Designing a minibinder against an Iodobacter MmcQ/YjbR protein

A tyrosine flanked by an arginine and a methionine marks the site, in a loop of the MmcQ/YjbR family DNA-binding protein from Iodobacter. The run began with a 90-residue helical minibinder set against this loop and the neighbouring strands. All structures and effects on binding described here come from computation, not experiment.

Target: MDIEATKNYCRSLAGASEKVFAAPANIHVFYVGDKQFAWFKTSQPEQGRLSIRSAAERFLELTDQEGIKPARYMQRFHWISISDLTSKESGFIRMLIDESYQKAFSNLTKKTQKNIKPVNS

Starting binder: QRRRRLSAAEKEALTERILEAWRRAAASGGAGASSAAEAEAVANLSPEEQQIVRIQMLQLLDGIYEILIEKGEEPSESNVRREVAEILSQ

Computed backbone of the complex, before any changes:
């Protein structure tokens, strides 16, 4: 999936916000509320590397795939890093982002959830 | 004892205390660190990595809170710092 298209997809999710951290960190982070759901590396090597939280039951399956590794420091929380987004199909990448977004959203307070996604009731 | 979830303000305050202790440990040869494992973890982080860990700390604390609840432990500063050091020493 194209890196800028992937960022635009993250940006389109309900309540999504973003922050770019310059050197020395060189990361572009997407949030829902105060929870992070996607990280993009902004510097070489691996510029555009995406990190997201996978479902716990899919973590081993995903990290067995070529170009997908446990995310540094976050592997116990089932975060994965995808070193080459352009080698992966866009439907697959959107599904992973959706799962990461939904996990982050589920960890928000009920009040914050309602502010972002008002429900009928 | 209630196993209540930390507020954003409580997590930020805890994060700042941990990072300040790490800065002091790095500057003074470990005098400010709460454990040898923590001192070693901090010494092995580059300035880039330290800034990345600071940015991730709120997410790390959420996960650590879940771990401590599963273990039946209080989310005390010492328990949190122990878990952070374990993560960084992988």
């Amino acid at each position: 999936m194209d890196i800028e298209a992937t960022k635009n997809y993250c940006r389109s999710l309900a309540g999504a916000s973003e922050k770019v951290f310059a050197a020395p960190a060189n990361i572009h982070v997407f949030y829902v509320g105060d929870k992070q759901f996607a990280w993009f590396k902004t510097s070489q090597p691996e510029q555009g590397r995406l990190s997201i939280r996978s479902a716990a039951e899919r973590f081993l399956e995903l990290t067995d795939q070529e170009g997908i590794k446990p995310a540094r420091y976050m592997q116990r929380f089932h975060w994965i890093s995808i070193s080459d987004l352009t080698s992966k199909e866009s439907g697959f990448i959107r599904m992973l982002i959706d799962e990461s977004y939904q996990k982050a959203f589920s960890n928000l307070t009920k009040k914050t959830q309602k502010n972002i996604k008002p429900v009928n009731s | 004892q209630r196993r209540r979830r930390l507020s954003a303000a409580e997590k930020e305050a805890l994060t700042e205390r941990i990072l300040e202790a790490w800065r002091r440990a790095a500057a003074s040869g470990g005098a400010g660190a709460s454990s040898a494992a923590e001192a070693e973890a901090v010494a092995n982080l580059s300035p880039e990595e330290q800034q990345i860990v600071r940015i991730q700390m709120l997410q790390l604390l959420d996960g650590i809170y879940e771990i401590l609840i599963e273990k039946g432990e209080e989310p005390s500063e010492s328990n949190v710092r122990r878990e952070v050091a374990e993560i960084l020493s992988q």

The binder's third helix ran from target P24 and A25, across Q36 and W39, to Y73, M74 and F77, with the fourth helix alongside. Each trial made two mutations in the parent, the best binder up to that point.

Trial 1 combined P47→E and S76→T. P47, in helix 3, grazed target P24, while S76, in a loop, had no steady contact. Predicted binding was essentially unchanged, and the parent stayed. E47 packed against P24 to no evident benefit, and T76 remained out of contact.

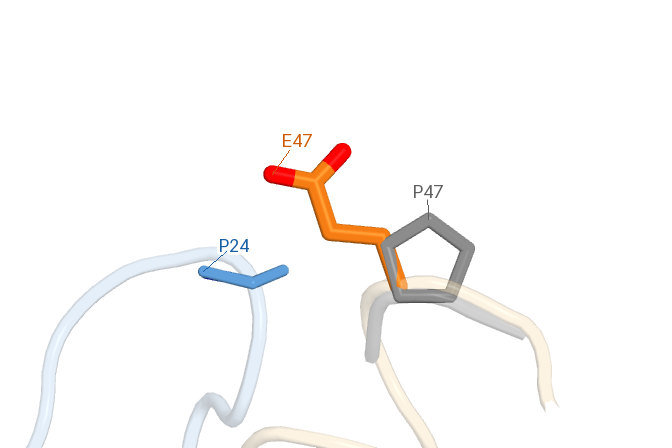
P47→E beside target P24, with the old side chain gray, the new one orange and target residues blue. Throughout, dashed lines are the polar contacts of just the one model drawn; the description keeps to bonds found in a majority of the models.

Trial 2 made Q56→M and L60→F in helix 3, where Q56 had rested on target W39 and L60 on M74 and F77. The result was a predicted gain and became the parent. M56 packed against target Y73, and F60 kept the leucine's partners while reaching W79. Greater nonpolar coverage of this aromatic patch probably helped, though either mutation could be responsible.

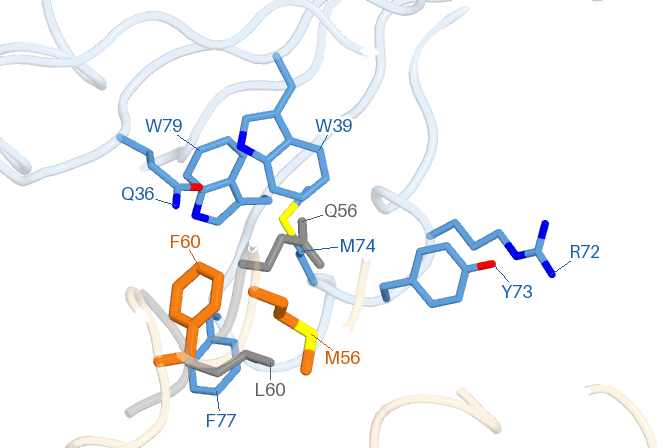
Q56→M and L60→F among target W39, Y73, M74, F77 and W79.

Trial 3 tried E49→Q and F60→Q. E49 had formed a salt bridge with target R72 and leaned on Y73, while F60 lay against M74, F77 and W79. By the model, this design was less likely to bind. Q49 lost the bridge and only brushed Y73, and Q60 kept just F77. A polar amide is plausibly a poor substitute for a ring in that hydrophobic patch.

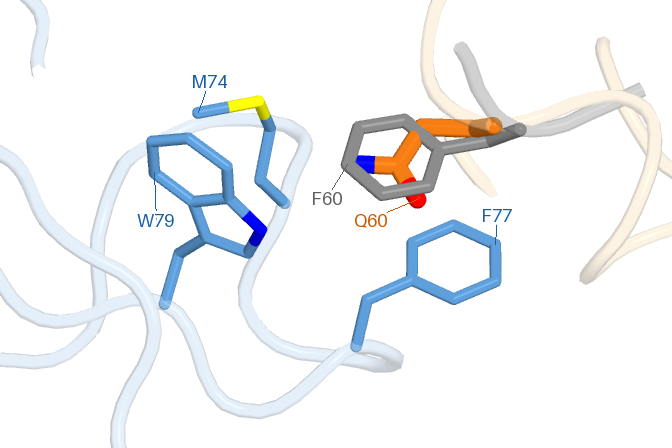
F60→Q near target M74, F77 and W79.

In trial 4, E48→D shortened a side chain lying on target P24, and E83→V removed a helix 4 carboxylate paired with target R76. A predicted loss followed. Neither replacement held a steady contact, suggesting that reach at 48, charge at 83, or both had been useful.

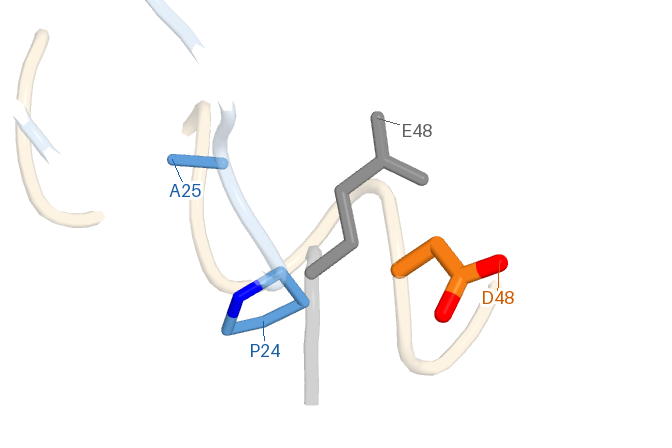
E48→D beside target P24 and A25.

Trial 5 introduced F60→A and L88→A, trimming the ring on target M74, F77 and W79 and the helix 4 leucine on Y73. The model rated the variant less likely to bind. A60 no longer reached W79, and A88 scarcely met Y73, so less nonpolar surface was probably buried.

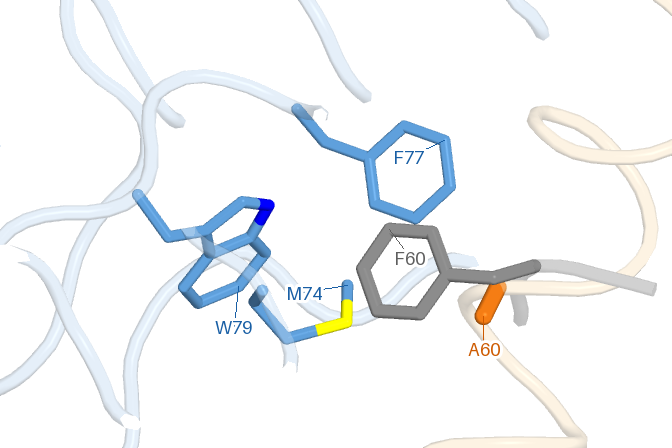
F60→A with target M74, F77 and W79.

Trial 6 replaced two helix 3 glutamines, with Q51→L and Q59→A. Q51 had packed on target P24 and A25 and hydrogen-bonded to the A25 backbone; Q59 had packed on Q36 and bonded to its backbone. The predicted loss was large. The model could not place the binder with confidence, perhaps because neither new side chain could supply the hydrogen bonds that had fixed the helix in position.

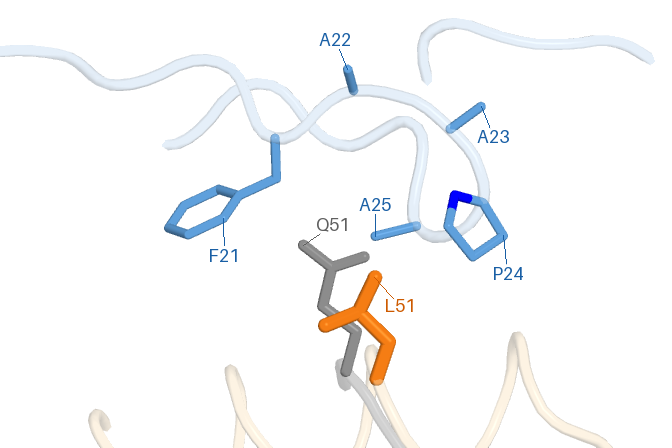
Q51→L at the target segment from F21 to A25.

Trial 7 paired E49→K with G63→D. E49 had contacted target R72 and Y73, whereas G63, farther along helix 3, had no steady partner. This design was more likely to bind, by the model, and both mutations were carried forward. K49 still lay on Y73, binder E48 took over the bridge to R72, and D63 packed against target F77. The handover may explain why the charge reversal was tolerated, while aspartate added a contact that glycine lacked.

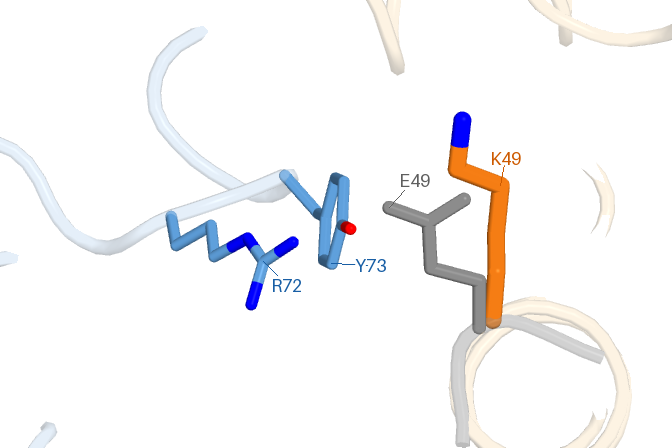
E49→K beside target R72 and Y73.

Trial 8 tested F60→M, at the ring touching target M74, F77 and W79, with E83→K, at the acid paired with R76. The pair gave a predicted loss. M60 retained only F77, and K83 made no steady contact. A flexible chain may cover the patch less well than a ring, and lysine cannot pair with arginine.

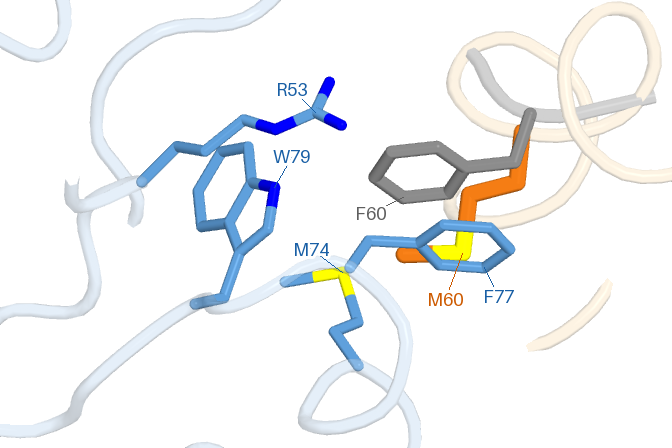
F60→M near target R53, M74, F77 and W79.

In trial 9, F60→G removed the side chain from that same patch, and I67→T altered a helix 3 residue resting on target R76. The variant was far less likely to bind, by the model. The binder shifted, leaving G60 with only a glancing touch on M74 and T67 with little hold on R76 or F77. Lost packing is a likely cause, and glycine may also have loosened the helix.

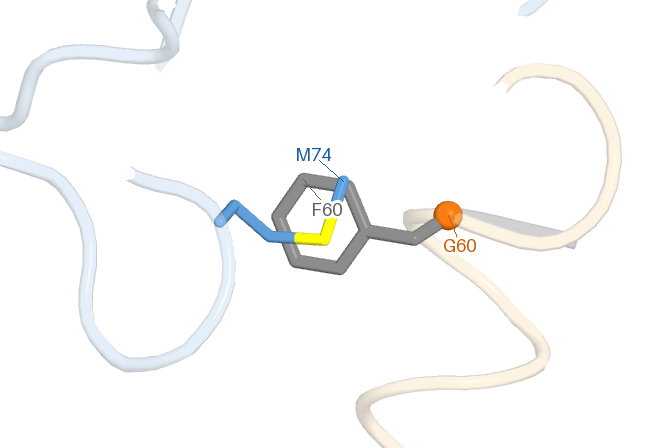
F60→G near target M74, with the old binder laid onto the new pose.

Trial 10 returned to P47→E, now with E77→L. P47 packed on target P24 in this parent, and binder E77, in helix 4, had no steady contact. A predicted gain made this the new parent. E47 only grazed P24 and L77 stayed off the target, although binder I52 picked up target A25. These contacts do not readily explain the gain. The neutral result of trial 1 hints at L77, but that trial had a different parent and partner mutation.

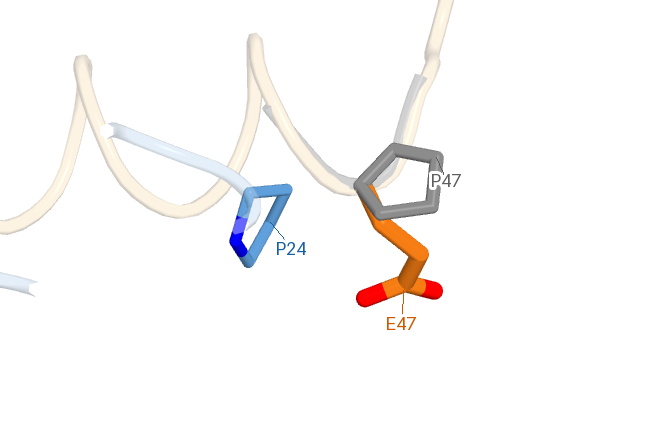
P47→E next to target P24.

Trial 11 made E47→A, at the light contact with target P24, and L88→E, at the leucine on Y73. The model predicted a large loss. A47 still grazed P24 and E88 still met Y73, and binder E83 and E86 even gained salt bridges to target R76. Putting a charge against the tyrosine ring may have been costly, though the mutations were not separated.

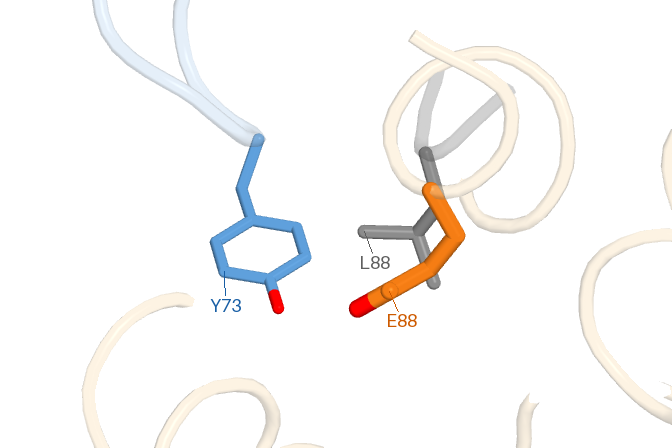
L88→E against target Y73.

Trial 12 combined K11→D and D63→E. K11, in helix 1, sat near the like charge of target K35, and D63 by now formed a salt bridge with target R53 besides touching F77. The design came out less likely to bind in the model. D11 had no steady contact, E63 kept both partners, and binder R5 lost a hydrogen bond to the backbone of target N107. Relieving the apparent repulsion brought no net benefit, and the longer acid may have fitted less comfortably.

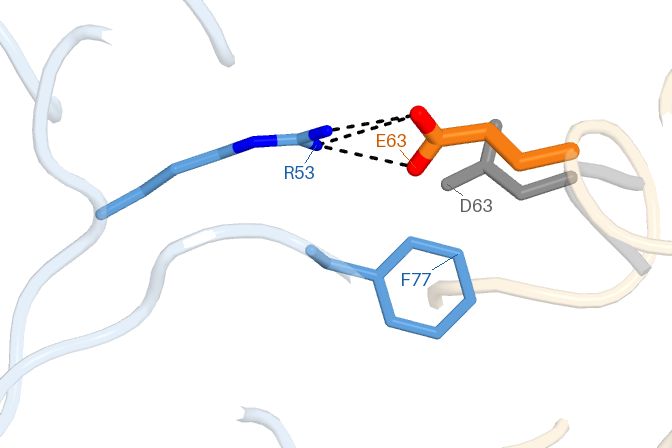
D63→E with target R53 and F77.

Trial 13 made L58→V, at a helix 3 residue skimming target Q36, and F60→L, restoring the original residue on the M74, F77 and W79 patch. The outcome was a large predicted loss. V58 still skimmed Q36, but L60 fell short of W79. That fits a preference for phenylalanine, although valine's low helix propensity could have contributed.

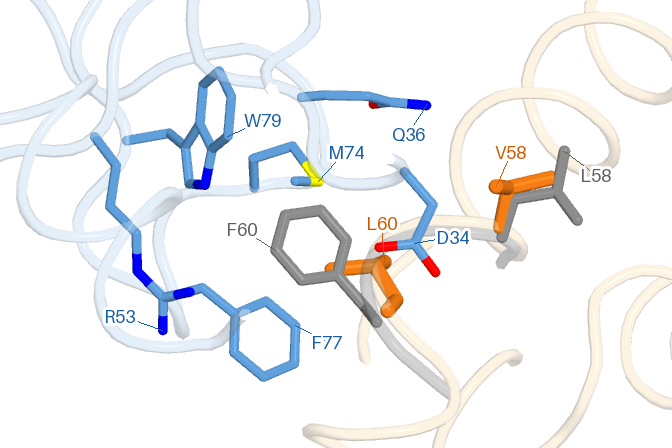
L58→V and F60→L near target Q36, M74, F77 and W79.

Trial 14 joined Q59→V to D63→E, changing the glutamine bonded to the backbone of target Q36 and the acid on R53 and F77. By the model, binding became much less likely. E63 kept its contacts, while V59 touched Q36 without the hydrogen bond, and binder Q51 lost its bond to target A25. Since D63→E had accompanied a smaller loss in trial 12, the missing amide at 59 is the stronger suspect.

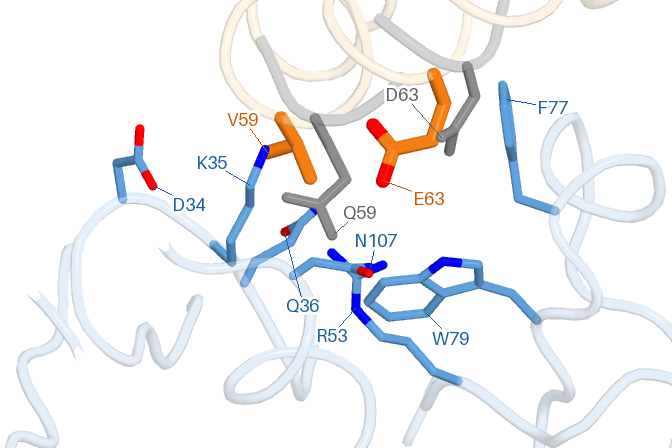
Q59→V and D63→E around target Q36, R53 and F77.

Trial 15 introduced I55→Y and L88→Y. I55, midway along helix 3, nestled against target F21, I27 and W39 and made a backbone hydrogen bond with Q36; L88 lay on Y73. A large predicted loss resulted. No reliable pose emerged, possibly because a tyrosine was too bulky for the space around I55.

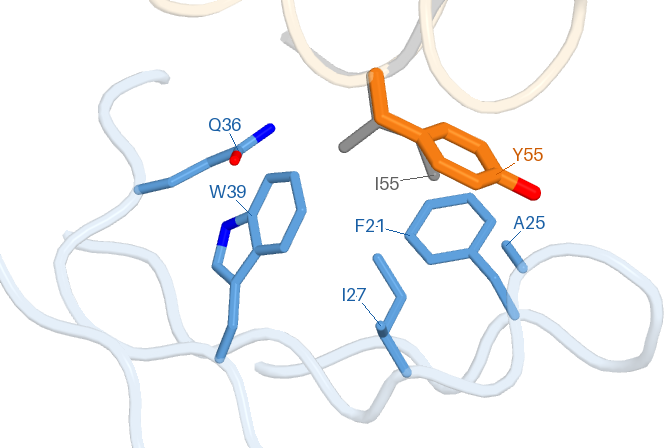
I55→Y among target F21, I27, Q36 and W39.

Trial 16 tried R5→Q and I87→Y. R5, in a loop, bonded to the backbone of target N107 and lay near K35, while I87, in helix 4, packed on R76 and F77. The model found this variant far less likely to bind. Q5 had no steady contact, and Y87 kept the isoleucine's partners. The lost bond or an awkward fit of the ring may be involved, but the contacts hardly account for so large a drop.

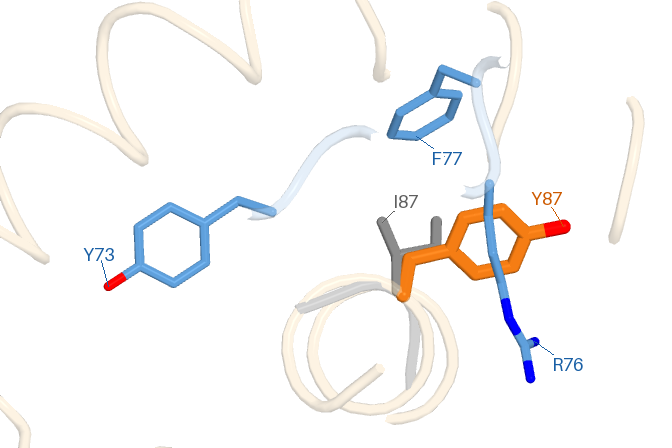
I87→Y near target Y73, R76 and F77.

Trial 17 made Q59→R and F60→Y, at the neighbours holding target Q36 and the M74, F77 and W79 patch. Here the predicted loss was large. The model gave no trustworthy placement. Arginine may have been too long or been repelled by target K35 and R53, and the tyrosine hydroxyl may have lacked a partner.

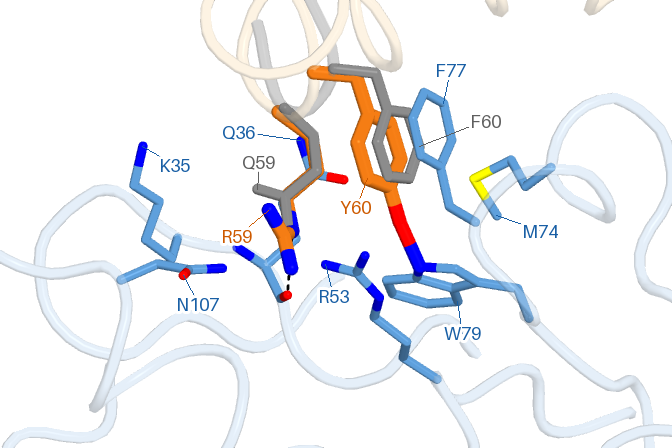
Q59→R and F60→Y near target K35, Q36, R53, M74, F77 and W79.

The best design was that of trial 10, carrying P47→E, E49→K, Q56→M, L60→F, G63→D and E77→L. It had a confidently modelled interface and a large predicted gain over the start.

Final binder: QRRRRLSAAEKEALTERILEAWRRAAASGGAGASSAAEAEAVANLSEEKQQIVRIMMLQFLDDIYEILIEKGEEPSLSNVRREVAEILSQ

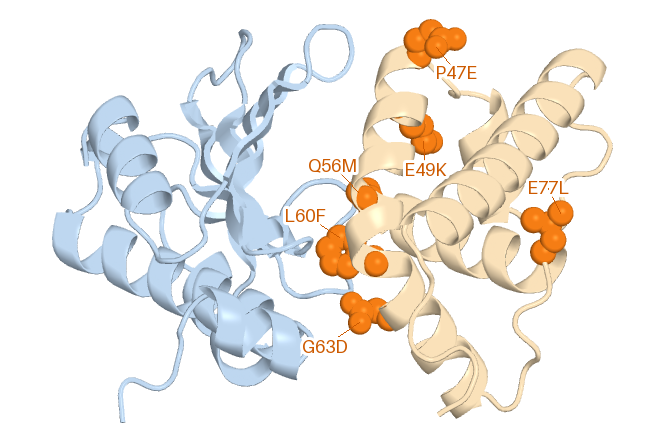
The final complex, with the target pale blue, the binder pale orange and side chains that differ from the start as orange spheres.

Because mutations came in pairs, preferences at single positions remain inferences. The predictions favor a helix with a nonpolar face: phenylalanine at binder 60 against target M74, F77 and W79, methionine at 56 against W39, Y73 and M74, and isoleucines at 52 and 55 around I27 and W39. Aliphatic I67, I87 and L88 cover target R76, F77 and Y73. Around this core they favor glutamines at binder 51 and 59 for the backbones of target A25 and Q36, and acids at 48, 62 and 63 facing target R72, K35 and R53. They argue against replacing F60 or those glutamines, lengthening D63, putting tyrosine at 55 or 87, or swapping L88 for a small, charged or aromatic side chain.